# A minibinder against holo-[acyl-carrier-protein] synthase

The target was holo-[acyl-carrier-protein] synthase from Buchnera aphidicola subsp. Acyrthosiphon pisum.

Target sequence: MSIIGIGIDFVEILRIKNIFLKYGDKFARKILSTEEWKKYILIDDSISFLAKKFVAKEAASKALGTGINHQITFNQLEFYKNKSGKPKLRFLKHALKKSKEIQCKSIHVSISDQKLYAYALVILEN

Starting minibinder sequence: MSRRRRFTLEISVRPPVDDELLRALRRFMEASVAEAEADGMSEANLRRLRRLFRYAIENLAAGPTRVRIR

The predicted pose of the binder on its target:
């Protein structure tokens, strides 16, 4: 297997808090997939959830080599946890098409946060 | 496909990062390498990943960075 893409990003949690204070659920609707939205409406700590999703999706878009643009949008980069609680990434729509074009067969995901920042790493292998 | 295809490493950089943030990122990257190793990433790819992380840390204060790997 070869590494074909790597994305890393970090974001100040205060930045996400300020966006959320201004836009509320409109921000969440912009960045979450349908399945992620279902989880979002059940959680108490919206800021932490959204910060981790935002930074993870930025990292995923960088790993694809596209960044977020009018074709590759946040809601096409769906993160979930498997049964052991490990973060996983699923590409949808245009992002899925792009992943097939670069022959992505394996995805490694790391997501973390602390008091001030959230971090994400996405690695694509073929 | 052309042999000239490359990896892309892009990092968003805000205002110049301080030493505390760099240390936190270094710890995160080290933990991420350990997770990738546990997931079965080859030793050759782990070495490439470590090099990319070193490069990324060195360039975070300079602005967004795109790294191409051959």
């Amino acid at each position: 297997m070869s590494i074909i893409g790597i994305g890393i990003d970090f974001v100040e949690i205060l930045r996400i808090k300020n966006i959320f204070l201004k836009y509320g659920d409109k921000f969440a609707r912009k960045i979450l997939s349908t399945e992620e939205w279902k989880k979002y409406i059940l959680i108490d700590d919206s800021i932490s959830f959204l910060a981790k999703k935002f930074v993870a999706k930025e990292a995923a878009s960088k790993a694809l080599g596209t960044g977020i643009n009018h074709q590759i949008t946040f809601n096409q980069l769906e993160f979930y946890k498997n049964k052991s609680g490990k973060p996983k990434l699923r590409f949808l729509k245009h992002a899925l098409k792009k992943s097939k074009e670069i022959q992505c067969k394996s995805i490694h995901v790391s997501i973390s946060d602390q008091k001030l920042y959230a971090y994400a790493l996405v690695i694509l292998e073929n | 496909m052309s042999r000239r295809r490359r990896f892309t490493l892009e990092i968003s950089v805000r205002p110049p990062v301080d030493d505390e943030l760099l240390r936190a990122l270094r710890r995160f990257m080290e933990a991420s390498v350990a997770e990738a190793e546990a997931d079965g990433m080859s030793e050759a790819n782990l070495r490439r990943l470590r090099r990319l992380f070193r490069y990324a840390i060195e360039n975070l204060a300079a602005g967004p960075t795109r790294v191409r790997i051959r």

All structures and binding effects described here were predicted by computation, and none was measured experimentally.

## The helical face and its polar flank

Trial 1 changed A to V at position 24 and F to T at position 28, both in the binder's first helix. When introduced into this binder, the substitutions were predicted to impair binding slightly. Binder F28 had lain across target I8, S110, S112, Y119, A120 and L121, whereas the small threonine reached only Y119. Binder V24 settled against target F10 and Y119, which may have offset part of the loss. The starting design remained the parent sequence, the one on which the next trial was built.

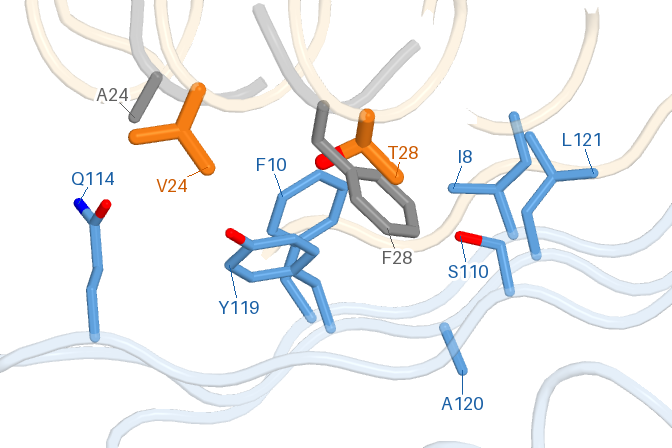
F to T at position 28 and A to V at position 24, with old side chains in gray, new ones in orange and target residues, including F10, Y119 and L121, in blue. Only one of the repeated predictions is pictured each time, with dashes for its possible hydrogen bonds; the text counts only contacts that most of the models share.

Trial 2 changed D to Y at position 39 and N to W at position 45. In their presence, predicted binding appeared greatly diminished. Binder D39 had formed a salt bridge with target K86, and binder N45 had hydrogen-bonded to target E125 and the backbone of M1. The variant could not be placed reliably on the target, so a mismatch between large aromatics and these polar sites was only an inference.

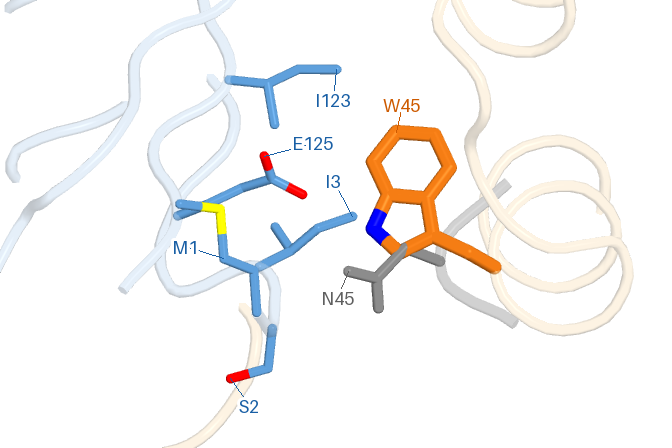
N to W at position 45, near target M1, I3, I123 and E125.

Trial 3 changed A to I at position 24 and F to W at position 28. The modelled effect was a much tighter hold on the target. Binder W28 kept most of the phenylalanine's contacts, reached target F10 and hydrogen-bonded to target S110, while binder I24 rested on target Y119. An indole offers a broad nonpolar face and an NH donor, which plausibly suited a hydrophobic surface containing a serine.

Binder S32 and E35 gave up their own bonds to target S110, but the binder's strand gained backbone hydrogen bonds from E10 to target I6 and I8, and from S12 to target I8. Neither substitution was tested alone, and both were carried forward in the new parent sequence.

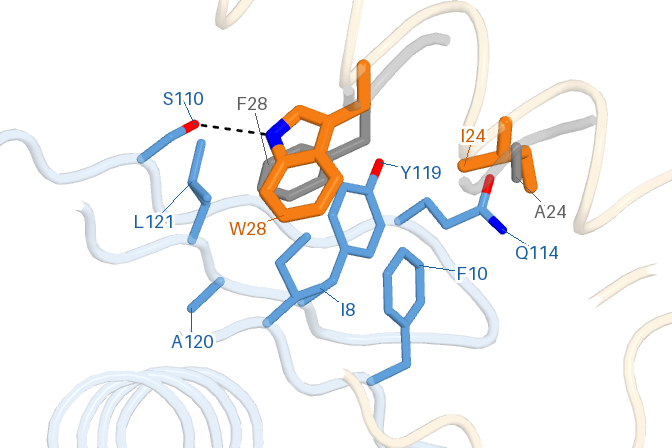
F to W at position 28 and A to I at position 24, with target I8, F10, S110, Y119 and L121.

## The paired strands and their surroundings

Trial 4 changed S to N at position 12 and N to Y at position 45. The computed verdict was greatly reduced binding. Binder S12 had paired with the backbone of target I8 and F10 and hydrogen-bonded to target K62. As in trial 2, a variant with an aromatic at position 45 had no dependable placement, leaving no new contacts to interpret.

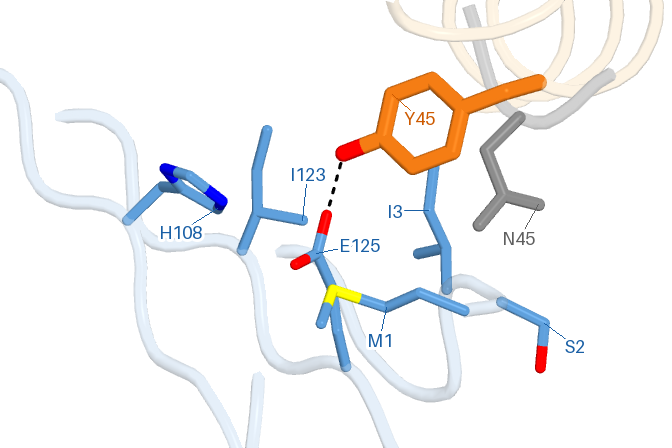
N to Y at position 45, near target M1, I3, H108 and E125.

Trial 5 changed E to I at position 10 and S to T at position 12. When introduced into the parent sequence, the pair was predicted to impair binding severely. Binder I10 only grazed target I8 and K62, without the backbone bonds that E10 had made. Binder T12 kept its bonds to target F10 and K62 but not I8, and binder T8 lost its bond to target I6. Although β-branched residues generally favor strands, the pairing here came partly undone.

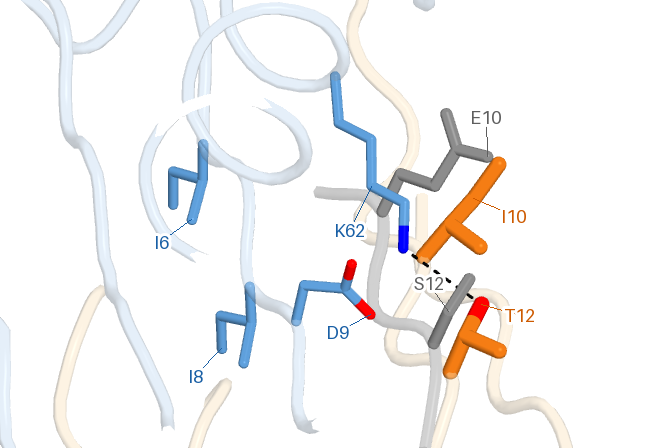
S to T at position 12 and E to I at position 10, beside target I6, I8, D9 and K62.

Trial 6 changed S to N at position 12 and P to R at position 15. With these present, modelled binding appeared sharply diminished. Binder N12 made none of the serine's hydrogen bonds, and the backbone pairing of binder T8 and E10 also disappeared. Binder R15 hydrogen-bonded to target Y117, apparently a poor exchange for that pairing and for the proline's fit against target E12 and Y117.

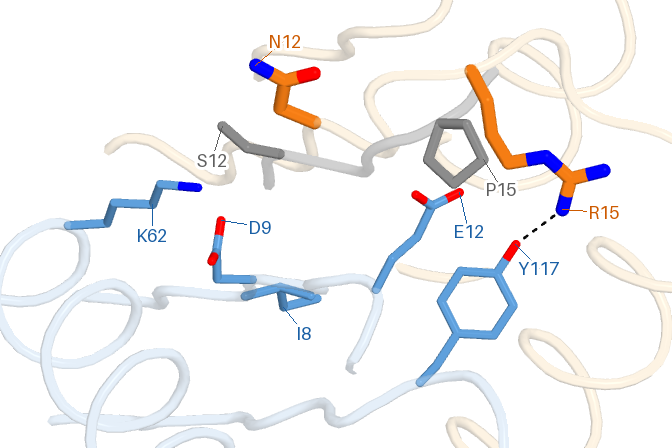
S to N at position 12 and P to R at position 15, with target I8, E12, K62 and Y117.

Trial 7 changed E to I at position 10, S to T at position 12, P to A at position 15 and E to P at position 43. The predicted hold on the target was much looser. Positions 10, 12 and 15 kept most of their contacts, but binder T8 and I10 lacked backbone bonds to target I6, and binder W28 left target F10. Position 43 had no stable contact before or after, so any effect of the proline was probably indirect.

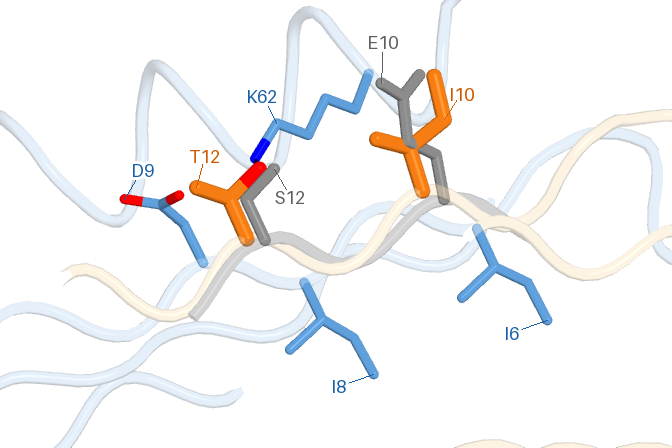
S to T at position 12 and E to I at position 10, shown with target I6, I8, D9 and K62.

Trial 8 changed R to K at position 6, E to V at position 10, S to T at position 12 and D to E at position 39. The verdict was a large reduction in predicted binding. Binder K6 lost the arginine's hydrogen bonds to the backbone of target I4, A63 and L64, and binder positions 8, 10 and 12 all lost their backbone pairing. Binder E39 kept the salt bridge to target K86 and added a bond to target H108, suggesting that the trouble lay in and near the strand.

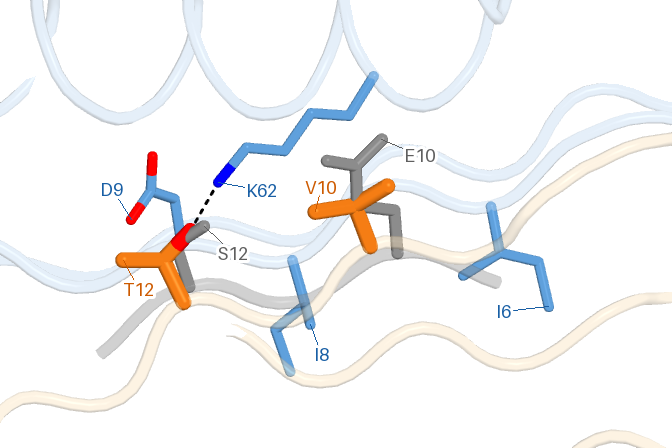
E to V at position 10 and S to T at position 12, beside target I6, I8, D9 and K62.

Trial 9 changed T to F at position 8 and I to Y at position 11. Introduced together, they were expected to impair binding greatly. Binder F8 gained contact with target G5, K62, A63 and G65, and binder Y11 still lay on target I8. Farther along, however, binder S12 lost its backbone bond to target F10, and binder P15 left target E12 and Y117. The added bulk may have displaced that end of the strand.

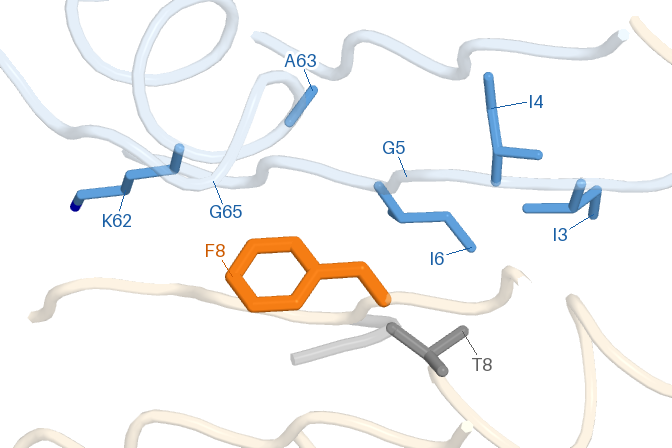
T to F at position 8, among target G5, I6, K62, A63 and G65.

## The hydrophobic surface under helices and strand

Trial 10 changed L to V at position 25 and E to Q at position 35, still on the parent sequence from trial 3. In their presence, computed binding appeared greatly diminished. Binder V25 still contacted target F10, and position 35 was marginal to the interface with either side chain. Backbone bonds from binder E10 to target I6 and from binder S12 to target I8 were lost, but the local contacts did not explain so large an effect.

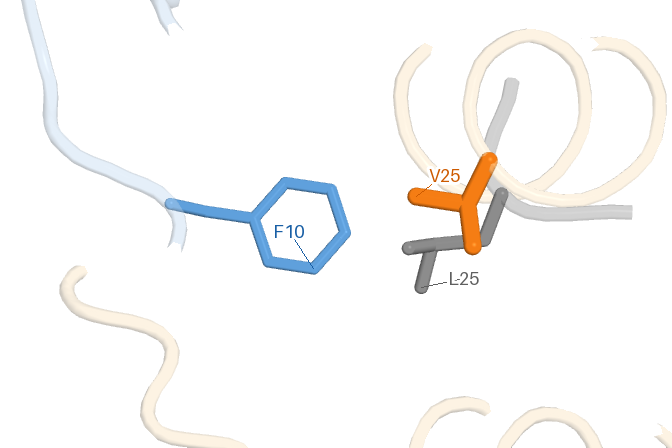
L to V at position 25, next to target F10.

Trial 11 changed R to W at position 6 and L to W at position 21. The effect was a far looser predicted hold. Binder W6 found no lasting partner in place of the arginine's hydrogen bonds, and binder W21 touched the same target residues as the leucine, F10 and Y117. The large rings thus brought no new partners of their own, while binder T8 and E10 lost their backbone pairing.

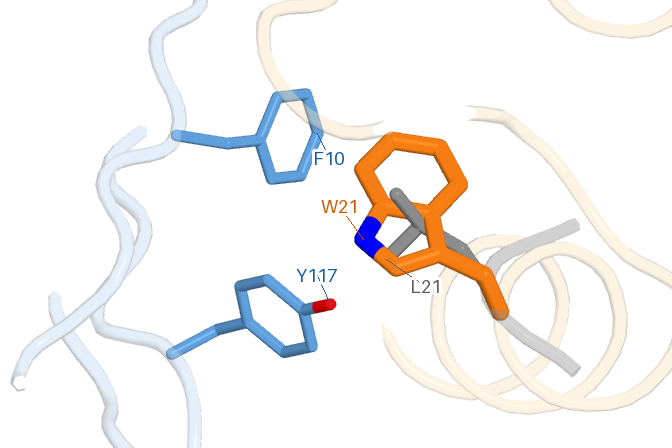
L to W at position 21, with target F10 and Y117.

Trial 12 changed T to Y at position 8, E to W at position 10, L to A at position 49 and F to I at position 53. The modelled verdict was greatly reduced binding. Binder W10 kept its backbone bonds and spread onto target G65, T66 and G67, but binder S12 came unpaired from target I8 and F10. In the second helix, binder I53 still met target L121, whereas A49 only brushed target I123. Either the frayed strand or the thinner packing could have outweighed the added contacts.

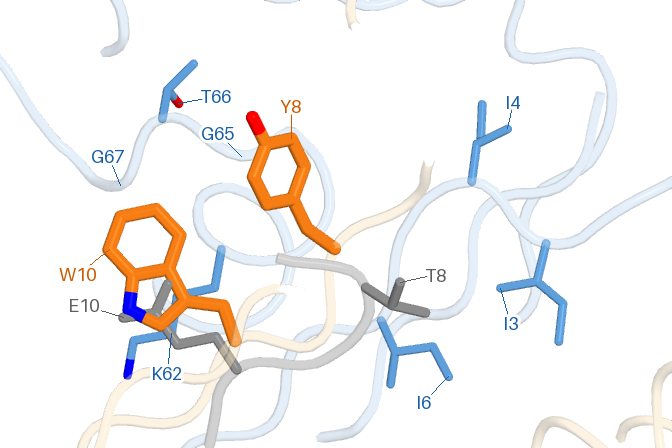
E to W at position 10 and T to Y at position 8, with target I4, I6, K62, G65, T66 and G67.

Trial 13 changed I to E at position 11, S to L at position 12, L to I at position 25 and E to W at position 35. When introduced into this binder, they were predicted to impair binding severely, and no trustworthy arrangement of the complex emerged. Binder I11 had rested on target I8, so placing a charge against that nonpolar side chain was one possible cause.

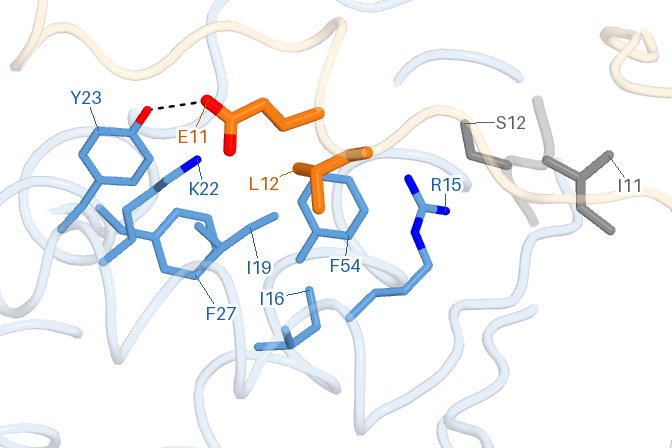
S to L at position 12 and I to E at position 11, with the parent binder overlaid on the variant's pose near target R15, I19, Y23 and F54.

Trial 14 changed R to K at position 6, E to I at position 10, S to T at position 12 and S to E at position 32. With this set present, predicted binding appeared much diminished. The binder shifted on the target, and its T8, L9 and I11 lost their contacts with target I6 and I8. New hydrogen bonds, from binder E32 to target H108 and S110 and from the backbone of binder T12 to target R15, apparently could not replace the strand pairing.

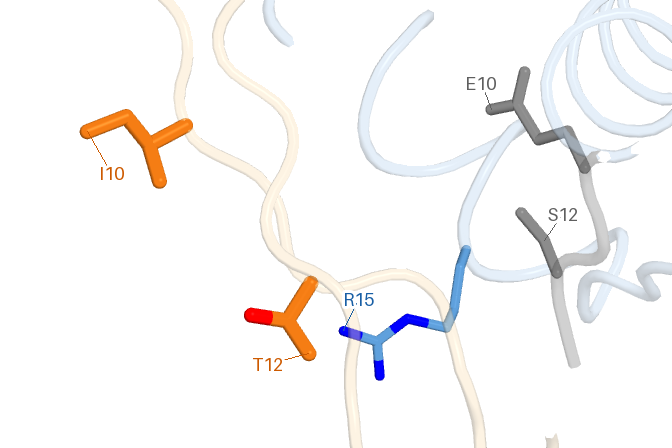
S to T at position 12 and E to I at position 10, with the parent binder overlaid on the variant's pose near target R15.

## The surroundings of target F10 and the charged rim

Trial 15 changed R to K at position 6, S to T at position 12, L to V at position 21 and R to N at position 70. The computed hold on the target became much tighter. Binder T12 kept the backbone bonds to target I8 and F10 without the serine's bond to target K62, and the smaller V21 still met target F10 and Y117. Binder K6 hardly touched the target, and N70 made no stable contact.

The clearest gain came at the unchanged binder R14, which acquired a salt bridge to target D9, a backbone bond to target F10 and contact with target V11. This extension of the pairing plausibly explained the result, although no single substitution could be credited. Every earlier variant with T12 had also replaced binder E10, which suggested that threonine was acceptable when the glutamate stayed. All four substitutions passed into the new parent sequence.

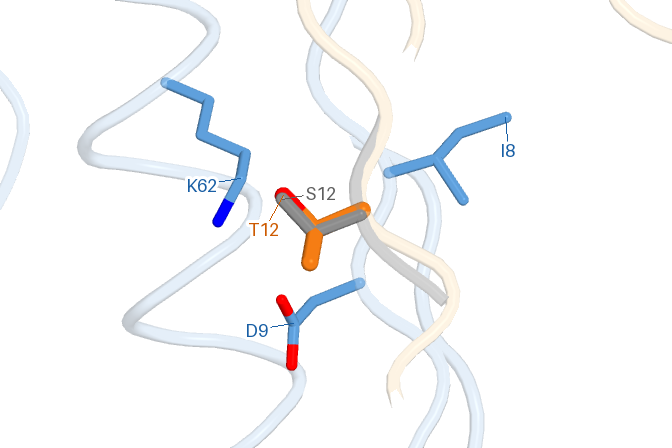
S to T at position 12, beside target I8, D9 and K62.

Trial 16 changed M to L at position 29 and P to E at position 64. The predicted verdict was improved binding. Binder position 29 only skimmed target I8 with either residue, and position 64 had no stable target contact. Binder R14 gained packing against target F10, as did binder L49 against target I3. The substituted residues' own contacts did not explain the improvement, which may have arisen within the binder's fold. This variant became the parent sequence.

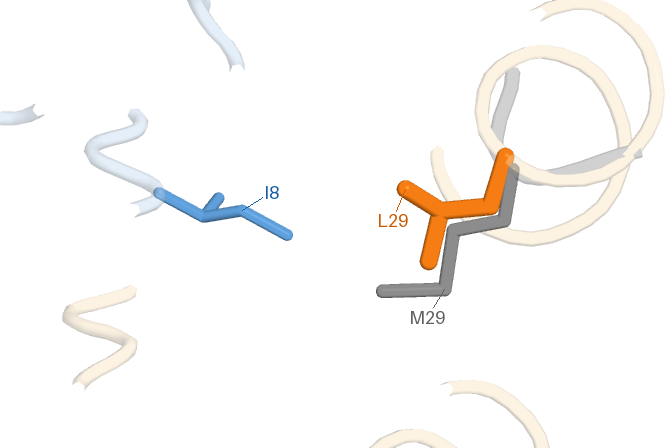
M to L at position 29, near target I8.

Trial 17 changed T to D at position 12, V to L at position 13, R to E at position 14 and S to Q at position 32. Once introduced, these were predicted to impair binding greatly. Binder R14 had formed salt bridges with target D9 and E58, despite lying near the positive target R15 and K62. Binder E14 paired with target R15 instead, but sat near the negative target E12 and lost the arginine's packing and backbone bond. Binder D12 also came unpaired, perhaps repelled by target D9.

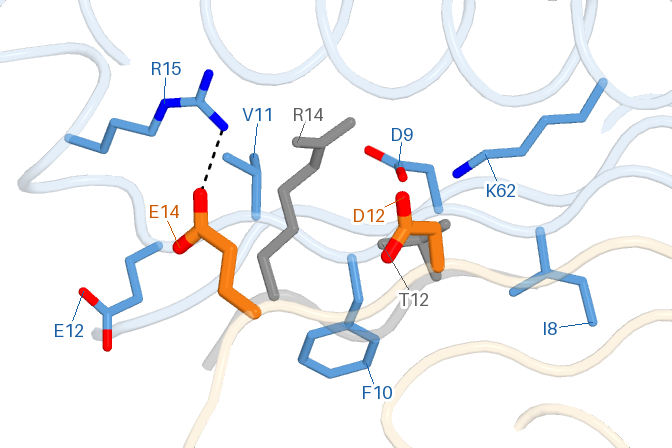
R to E at position 14 and T to D at position 12, with target D9, F10, E12, R15 and K62.

Trial 18 changed T to Q at position 8, I to Q at position 24, W to R at position 28 and D to K at position 39. In their presence, modelled binding appeared greatly diminished, and the binder's location was uncertain. Judging from the parent's contacts, polar residues at positions 24 and 28 probably suited the surface around target Y119 poorly, and binder K39 would have faced the like charge of target K86.

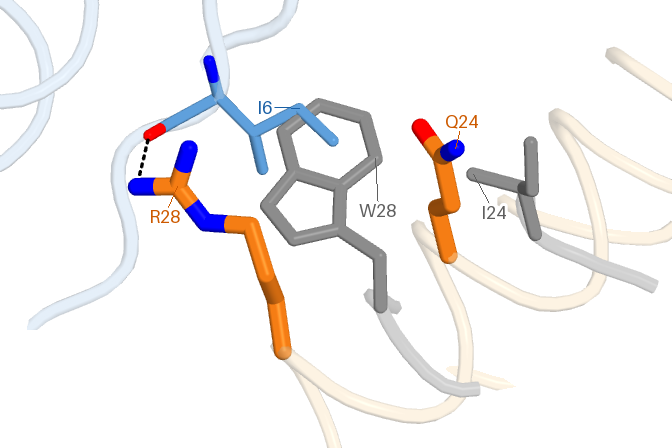
W to R at position 28 and I to Q at position 24, with the parent binder overlaid on the variant's pose near target I6.

Trial 19 changed T to Y at position 8 and D to Q at position 39. The predicted hold on the target was looser. Binder Y8 reproduced the threonine's contacts with target I4, I6 and G65, while binder Q39 traded the salt bridge to target K86 for a hydrogen bond to target H108. Binder E35 took over the pairing with target K86, and binder R48 lost its bond to the backbone of target I3. Removing the aspartate may have contributed, but its effect was not separated from that of the tyrosine.

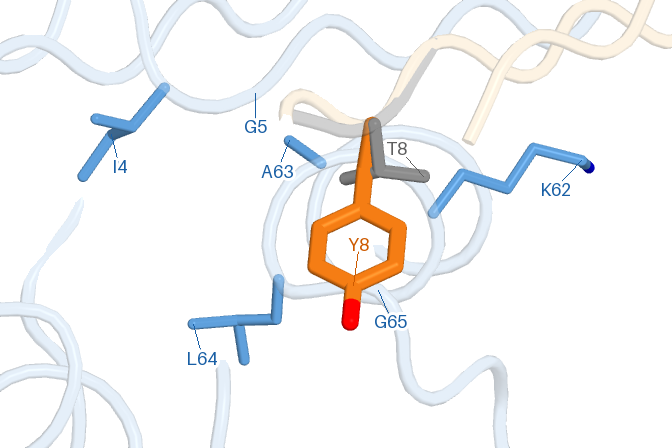
T to Y at position 8, among target I4, G5, K62, A63 and G65.

## The interface as a whole

The best design was the parent sequence established in trial 16, which was predicted to bind far better than the start and had a confidently modelled interface. It combined the substitutions of trials 3, 15 and 16, giving binder K6, T12, V21, I24, W28, L29, E64 and N70.

Final sequence: MSRRRKFTLEITVRPPVDDEVLRILRRWLEASVAEAEADGMSEANLRRLRRLFRYAIENLAAGETRVRIN

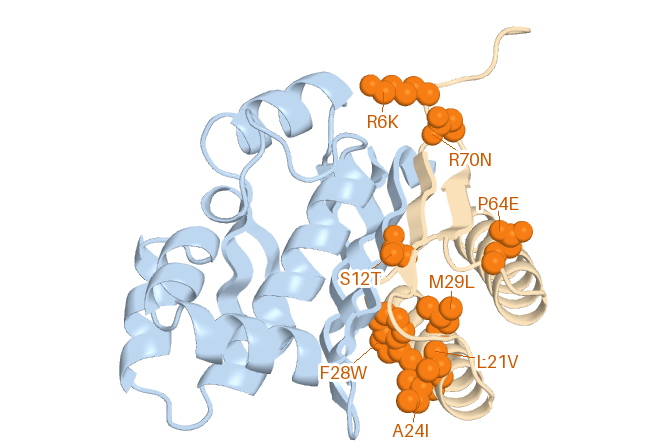
The whole final complex, with the target in pale blue, the binder in pale orange and side chains that differ from the start as orange spheres.

The predictions favored a binder strand paired along target I4 to F10 through the backbone of binder positions 8, 10, 12 and 14. The preferred strand carried threonine at 8, glutamate at 10 beside target K62, and a small hydroxyl residue at 12, followed by arginine at 14 to reach target D9 and E58. Between these, the nonpolar binder F7, L9, I11 and V13 covered target I3, I4, I6, I8 and F10, with binder P15 against target Y117.

On the helices, the predictions favored tryptophan at 28 over target S110, Y119 and L121, and aliphatic residues at 21, 24 and 25 around target F10. Sizeable hydrophobic residues at binder positions 41, 49 and 53 covered target I123 and L121. At the polar flank, binder D39 met target K86, and binder N45 met target M1 and E125.

The disfavored variants included those with aromatics at binder position 8 or 45, hydrophobic residues at 10, a small or charged residue at 28, or a reversed charge at 14 or 39, although each came with other substitutions. Across the trials, new side-chain contacts did not rescue predicted binding when backbone pairing between the strands was lost.